Target, a bacterial polymer-forming cytoskeletal protein (possibly just one domain of it): MANTTIGSSIVIEGEITSQEAVVVQGTVKGKIETSQSVFVENSATVEADVTGESVEVSGNVTGNVDAQTRVEIKAEGSMVGDVKSPRILIADGARYKGSIDMGQ

Starting binder, a nanobody (VHH) of 113 residues: QVQLQESGGGLVQPGGSLRLSCAASGTISSLLNAGWYRQAPGKERELVASILGNGNILYAESVEGRFTISRDNVKNTLYLQMNSLKPEDTAMYYCRDFEDGSWGQGTQVTVSS

Predicted starting complex, target first:
Amino acid sequence: MANTTIGSSIVIEGEITSQEAVVVQGTVKGKIETSQSVFVENSATVEADVTGESVEVSGNVTGNVDAQTRVEIKAEGSMVGDVKSPRILIADGARYKGSIDMGQ
Amino acid sequence: QVQLQESGGGLVQPGGSLRLSCAASGTISSLLNAGWYRQAPGKERELVASILGNGNILYAESVEGRFTISRDNVKNTLYLQMNSLKPEDTAMYYCRDFEDGSWGQGTQVTVSS
Repeated sequence: MANTTIGSSIVIEGEITSQEAVVVQGTVKGKIETSQSVFVENSATVEADVTGESVEVSGNVTGNVDAQTRVEIKAEGSMVGDVKSPRILIADGARYKGSIDMGQ
Repeated sequence: QVQLQESGGGLVQPGGSLRLSCAASGTISSLLNAGWYRQAPGKERELVASILGNGNILYAESVEGRFTISRDNVKNTLYLQMNSLKPEDTAMYYCRDFEDGSWGQGTQVTVSS
């Protein structure tokens, strides 16, 4: 299982492009794009547009999320922005504000 | 296998009311994240109202103040109370489960003056 981990003390201002899963524990400002899953962990702050195969939010996201298969916002997660995905799970307890677009 | 079954449609005069129901069955269906869509003849399906697992509710601008979405988690049933109906509300109405993307078969609402 290959992934890229942005550790909790790391701050990135820029664009992340990958063909691996991206696990965010630190701070990312700008853009995250991968062909695989994105995991925004509890400690993470993401001020970015996020594109992935699937996106799971346990930390904080401000920006738009575009997932090929699924977006999940966990109970501890917080997100402000629009979600585009064919499947969407917003957990009881999650803080979400924005619009959803699930396609056809 | 998961099935969504809408009911409650019918013919009603302008200004009238209808209450739609969507019952989920099967092993996986939860209507925790779900919504109502509609499709008028010659148009694409459009989101009418949604309710998300965190309790957020969203309405299309055209129905806000007139329609109310609600959910009964014990009965696994989604509702749409439609008041002050207008001819432009005429459409086939569909329930959609957002977690697996499944659609119901639809129930026809016709508002005729």

The site runs from P86 to G103 near the target's C-terminus, where short strands and loops present the hydrophobic side chains of I88, L89, I90, Y96, I100 and M102. Numbering is sequential along each chain and follows no antibody scheme. Every structure and every effect on binding described here is computed, not measured.

In the starting model, N33 of the binder's CDR1 lies against target L89 and I90 and hydrogen-bonds to the I90 backbone. CDR2 covers the target from I90 to Y96. In CDR3, binder F98 pairs with the backbone of target I88 and rests on I100 and M102, binder R96 reaches target M102 and G103, and binder E99 leans on target L89. Each variant is built on the best design so far, called the baseline, and compared with it.

## Variant 1: L52A

Binder L52, in CDR2, rests against target I90 and Y96. Cutting it back to alanine brings a large predicted loss, and the complex can no longer be modelled with confidence. A lone methyl group is probably too short to cover this hydrophobic patch.

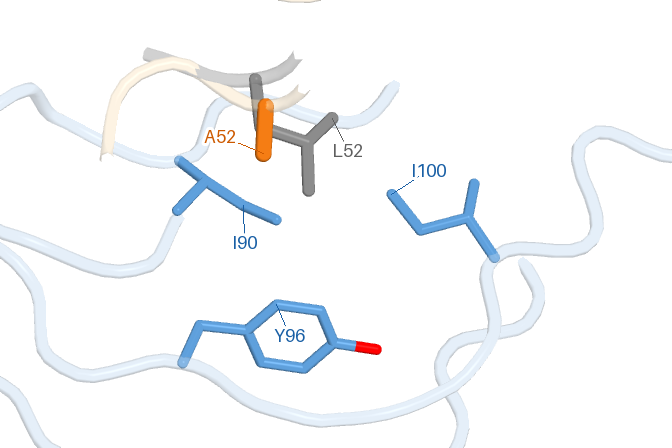
L52A beside target I90, Y96 and I100, with the old side chain gray, the new one orange and the target's residues blue. Here and below, any dashes link polar atoms that lie close in one sampled model; a bond that most other predictions lack is treated as absent in the text.

## Variant 2: N56H

Binder N56, also in CDR2, hydrogen-bonds to the backbone of target Y96. With histidine there, the modelled interface deteriorates. The ring lies against Y96, and the hydrogen bond moves to the backbone of target G98. That looks like a reasonable exchange, so the contacts alone do not explain the loss.

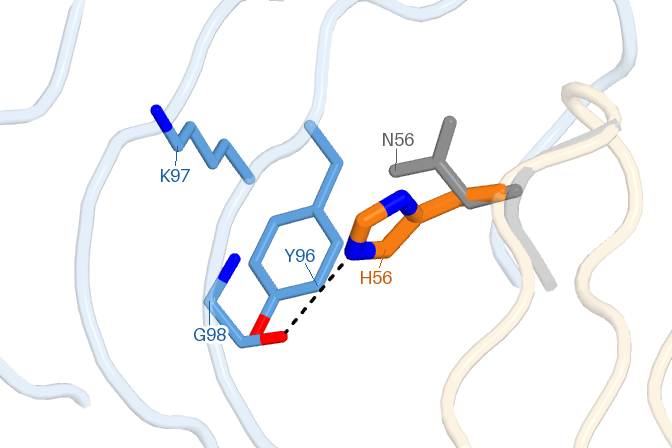
N56H with target Y96, K97 and G98.

## Variant 3: G53I

Binder G53 forms a main-chain hydrogen bond with target I90. Replacing it with isoleucine is computed to be highly unfavorable.

The new side chain touches target I90, A91 and D92, and binder L52 reaches target I100. However, the main-chain bond disappears, binder N33 loses its contact with target L89, and binder N54 no longer rests on target I90. Glycine allows close approach and unusual backbone angles, so a branched side chain probably pushes the loop out of position.

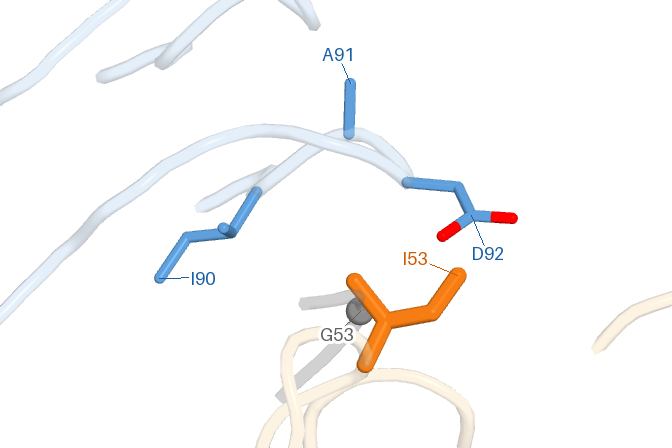
G53I with target I90, A91 and D92.

## Variant 4: L52F

This replacement puts an aromatic ring where binder L52 meets target I90 and Y96. Predicted binding is weaker. F52 keeps I90 but trades Y96 for target I100, while binder N54 gains a main-chain hydrogen bond with I90. Since phenylalanine is amply hydrophobic, the likely problem is the fit of a broad, rigid ring.

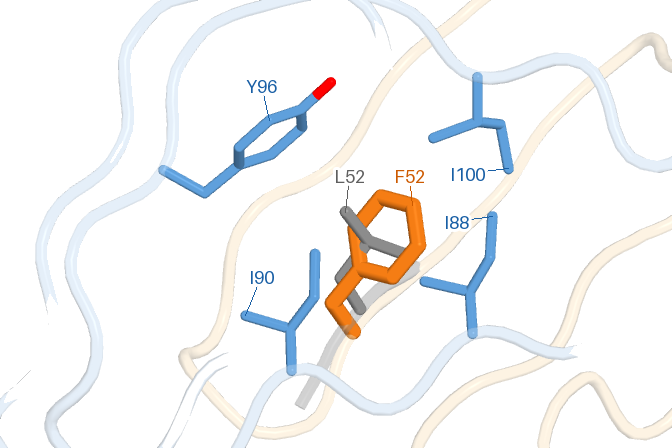
L52F among target I88, I90, Y96 and I100.

## Variant 5: S50R

Binder S50, in CDR2, only grazes target I100. The arginine variant is far inferior by the score and yields no reliable placement on the target. A long, charged side chain may be hard to fit and to keep solvated beside this hydrophobic surface.

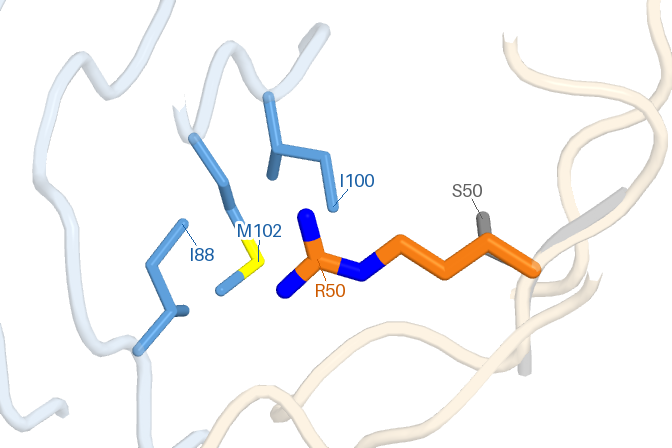
S50R laid onto the baseline's pose, with target I88, I100 and M102.

## Variant 6: N54S

Binder N54 lies against target I90 and hydrogen-bonds to the backbone of target A94. When it is shortened to serine, the modelled interface improves, and N54S joins the baseline.

S54 only brushes target I90, A91, A94 and Y96, and the main-chain bond from binder G53 to target I90 drops out. Meanwhile, binder L52 gains contact with target I100. The smaller residue may let CDR2 settle more comfortably, though the contacts give no clear explanation.

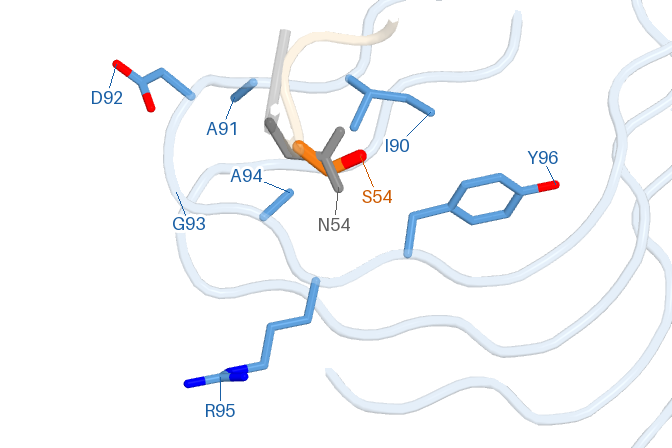
N54S beside the target segment from I90 to Y96.

## Variant 7: I57T

Binder I57 belongs to CDR2 but has no consistent contact with the target. Threonine leaves predicted binding essentially unchanged and makes no lasting contact either. It keeps the branched shape while adding polarity, which seems to matter little here. The baseline retains I57.

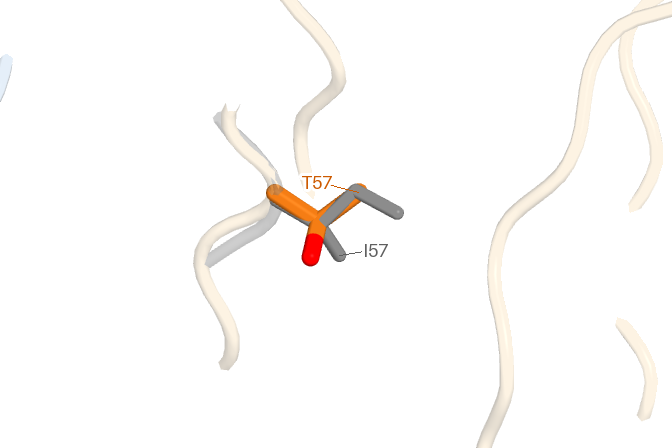
I57T, with no target residue close enough to be drawn.

## Variant 8: F98W/D100K

Both replacements fall in CDR3. Binder F98 pairs with the backbone of target I88 and covers target I100 and M102, while binder D100 just reaches target R87. Together they produce a large predicted loss, with no trustworthy model of the complex.

Tryptophan may be too bulky for the space that phenylalanine fills, and lysine brings a positive charge near the target's arginine. Either or both could be responsible.

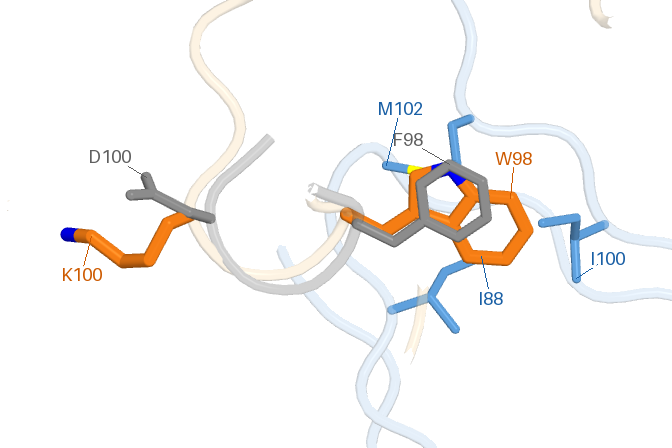
F98W/D100K laid onto the baseline's pose, with target I88, I100 and M102.

## Variant 9: N56Y

In the current baseline, binder N56 both touches target Y96 and hydrogen-bonds to its backbone. Tyrosine is computed to be about neutral, so the baseline stays as it is.

Y56 lies along target Y96 and K97 and hydrogen-bonds to the G98 backbone. Binder G53 regains its bond with target I90, but binder L52 loses target I100, and these changes may roughly cancel. The position can evidently hold a ring, so bulk alone is unlikely to explain the histidine result.

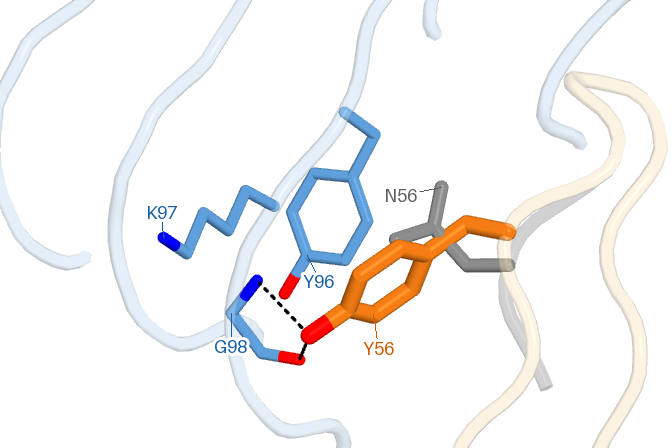
N56Y with target Y96, K97 and G98.

## Variant 10: L52Y/E99S

Binder L52 now touches target I90, Y96 and I100, and binder E99 leans on target L89. With tyrosine and serine in their places, predicted binding is much weaker, and the binder's position becomes uncertain.

A ring with a polar tip may fit poorly at 52, in keeping with the phenylalanine result. Serine may also be too short to reach target L89, and the two effects cannot be separated.

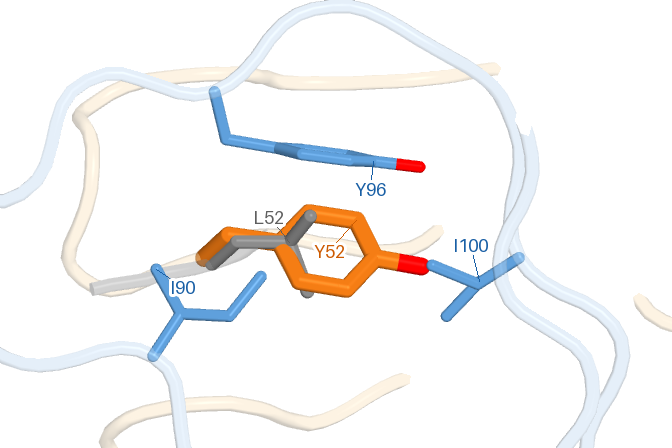
L52Y laid onto the baseline's pose, with target I90, Y96 and I100.

## Variant 11: G55D

Binder G55 sits in CDR2 without any persistent target contact. Aspartate here is inferior by the score. It makes no steady contact of its own, although binder S54 gains a hydrogen bond to target D92. The cost may come from restricting a loop that relies on glycine's flexibility, or from adding negative charge in the general vicinity of D92.

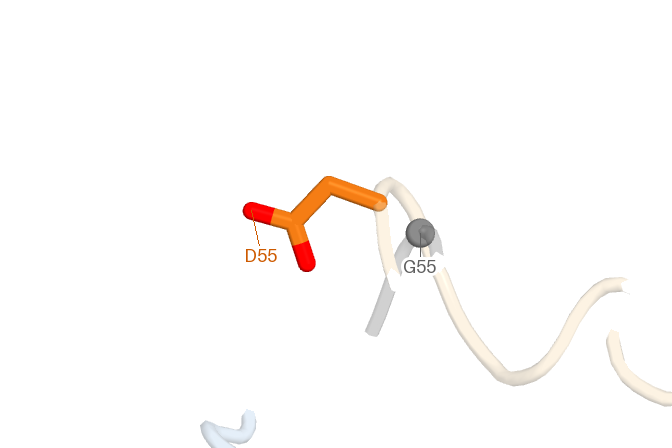
G55D, with no target residue near enough to appear.

## Variant 12: N56Y/L58K

Binder N56 touches target Y96 and bonds to its backbone, while binder L58 makes only glancing contact with target G98 and S99. The double replacement gives a predicted gain, and both changes enter the baseline alongside N54S.

Y56 again lies along target Y96 and K97 and bonds to the G98 backbone, and binder G53 recovers its bond with target I90. K58 rests against target S99 and hydrogen-bonds to it. Because N56Y alone was neutral on the same baseline, the lysine appears to make the difference, probably because its reach and polar tip suit the serine. Whether it needs Y56 beside it is untested.

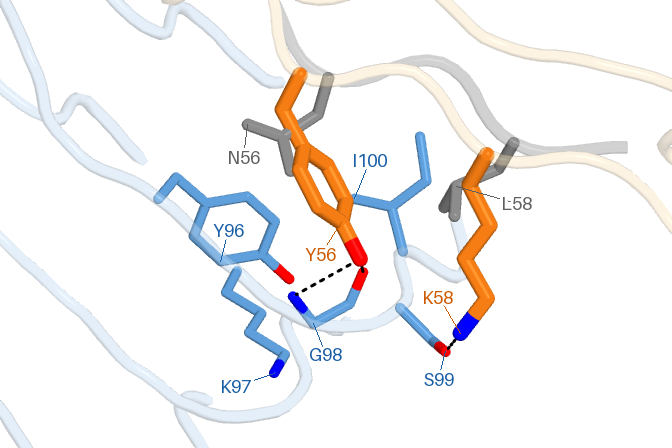
N56Y/L58K along target Y96, K97, G98, S99 and I100.

## Variant 13: I28D

Binder I28, in CDR1, has no regular contact with the target. The modelled interface is about as good with aspartate, which also stays clear of the target. This position seems remote enough to tolerate a charge, and I28 remains in the baseline.

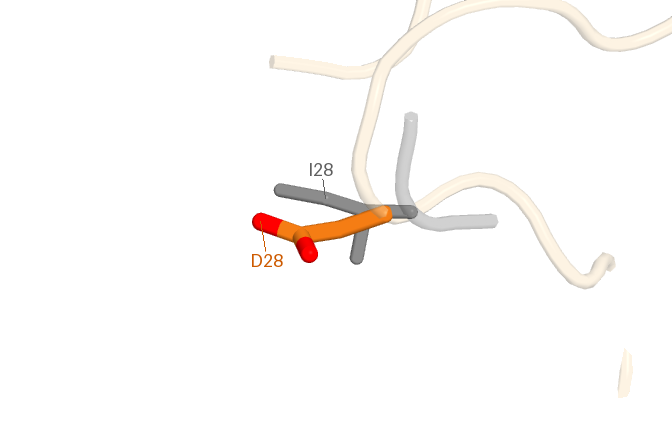
I28D, with no target residue within drawing range.

## Variant 14: L52V

Binder L52, in contact with target I90, Y96 and I100, is shortened by one carbon to valine. Predicted binding is stronger, and the replacement is carried forward.

V52 keeps I90 and I100 but lets go of Y96. Binder S54 now sits against target A94, while binder Y56 loses its hydrogen bond to target G98. Valine plausibly supplies the hydrophobic cover that alanine lacks without the bulk of a ring. Phenylalanine touched the same two isoleucines and fared worse, which suggests that the quality of the fit is what counts.

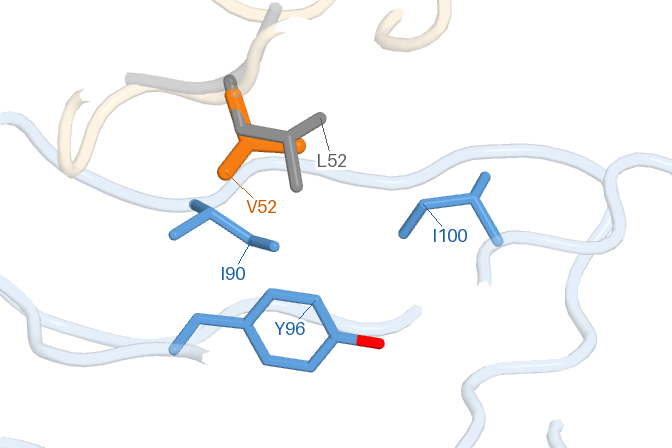
L52V with target I90, Y96 and I100.

## Variant 15: Y56N/D100Y

Binder Y56, lying along target Y96 and K97, reverts to asparagine, and binder D100, at the fringe of target R87, becomes tyrosine. The modelled interface deteriorates sharply, and the baseline keeps Y56 and D100.

N56 touches target Y96 and bonds to its backbone again, while binder Y100 scarcely reaches R87. Binder V52 switches from target I100 to Y96, binder G53 loses its bond with target I90, and binder S54 leaves target A94. Binder L32 picks up target A91 and D92.

These scattered changes suggest that the binder has shifted. Tyrosine at 56 may matter more now that its neighbors have changed, or removing the acid near R87 may be costly. Neither replacement is isolated on this baseline.

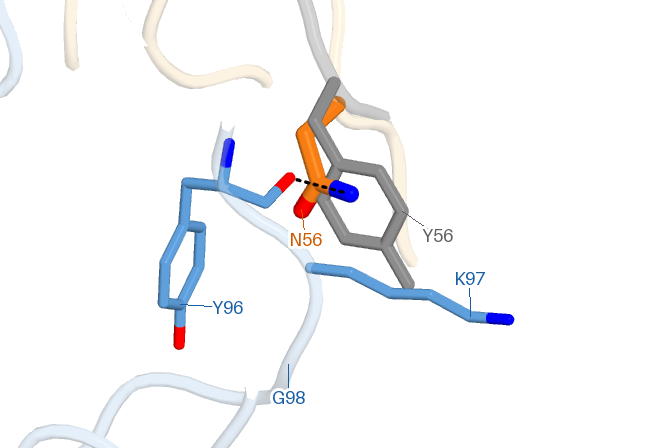
Y56N with target Y96, K97 and G98.

## Variant 16: V52Q/Y56E

Binder V52 contacts target I90 and I100, and binder Y56 contacts target Y96 and K97. Changing them to glutamine and glutamate is computed to be very unfavorable, and no dependable bound arrangement emerges.

Glutamine would put a polar amide against two isoleucines, while glutamate would remove the ring that lies along target Y96. Both are plausible causes, and any attraction to target K97 appears insufficient to compensate.

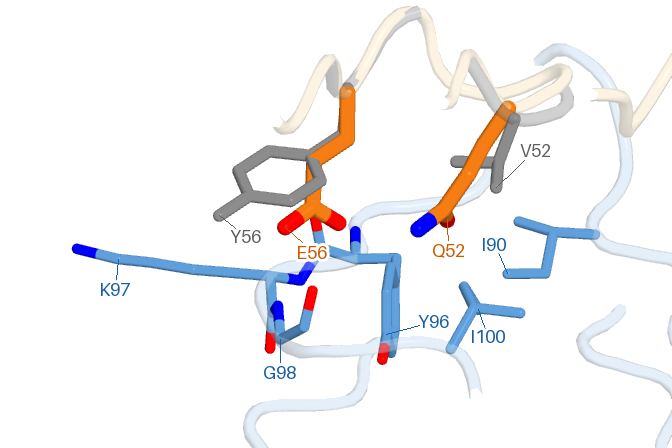
V52Q/Y56E laid onto the baseline's pose, with target I90, Y96, K97, G98 and I100.

## The resulting design

The best design overall is variant 14, which carries L52V/N54S/N56Y/L58K, all in CDR2. It is far superior to the start by the score, and its interface is predicted with confidence.

Its sequence: QVQLQESGGGLVQPGGSLRLSCAASGTISSLLNAGWYRQAPGKERELVASIVGSGYIKYAESVEGRFTISRDNVKNTLYLQMNSLKPEDTAMYYCRDFEDGSWGQGTQVTVSS

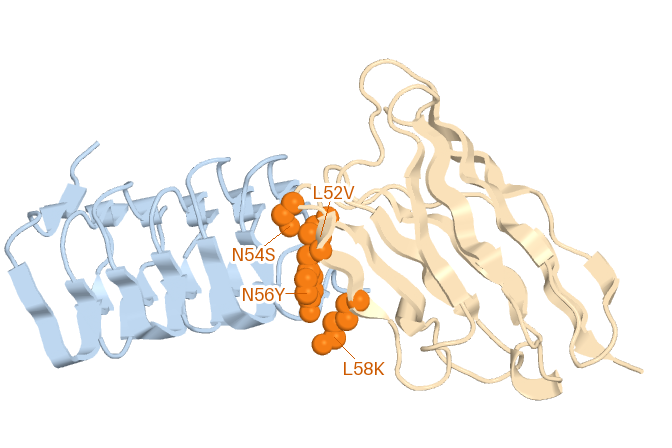
The whole final complex, with the target pale blue, the binder pale orange and the side chains that differ from the start as orange spheres.

## What this target wants from a binder

The predictions favor hydrophobic cover over target I90, I100 and M102, combined with hydrogen bonds to the target's backbone. Binder N33 and G53 bond to target I90, binder F98 to target I88, and binder R96 to target G103, while binder E99 lies against target L89. N33 and R96 were never varied, and F98 and E99 only in double replacements, so their importance is inferred mainly from the models.

In the binder's CDR2, the predictions favor a compact, branched hydrophobic residue at 52, with valine the best of those tried. They also favor glycine at 53 and 55 and a small serine at 54. Tyrosine at 56 and lysine at 58 work as a pair along target Y96, K97 and S99. Binder positions 28 and 57 each tolerate the one polar replacement tried.

The replacements computed to be unfavorable on their own are arginine at binder position 50, alanine or phenylalanine at 52, isoleucine at 53, aspartate at 55 and histidine at 56. Polar groups at 52, a larger ring at 98 and loss of the acid at 100 also deserve caution, though that evidence comes only from double replacements.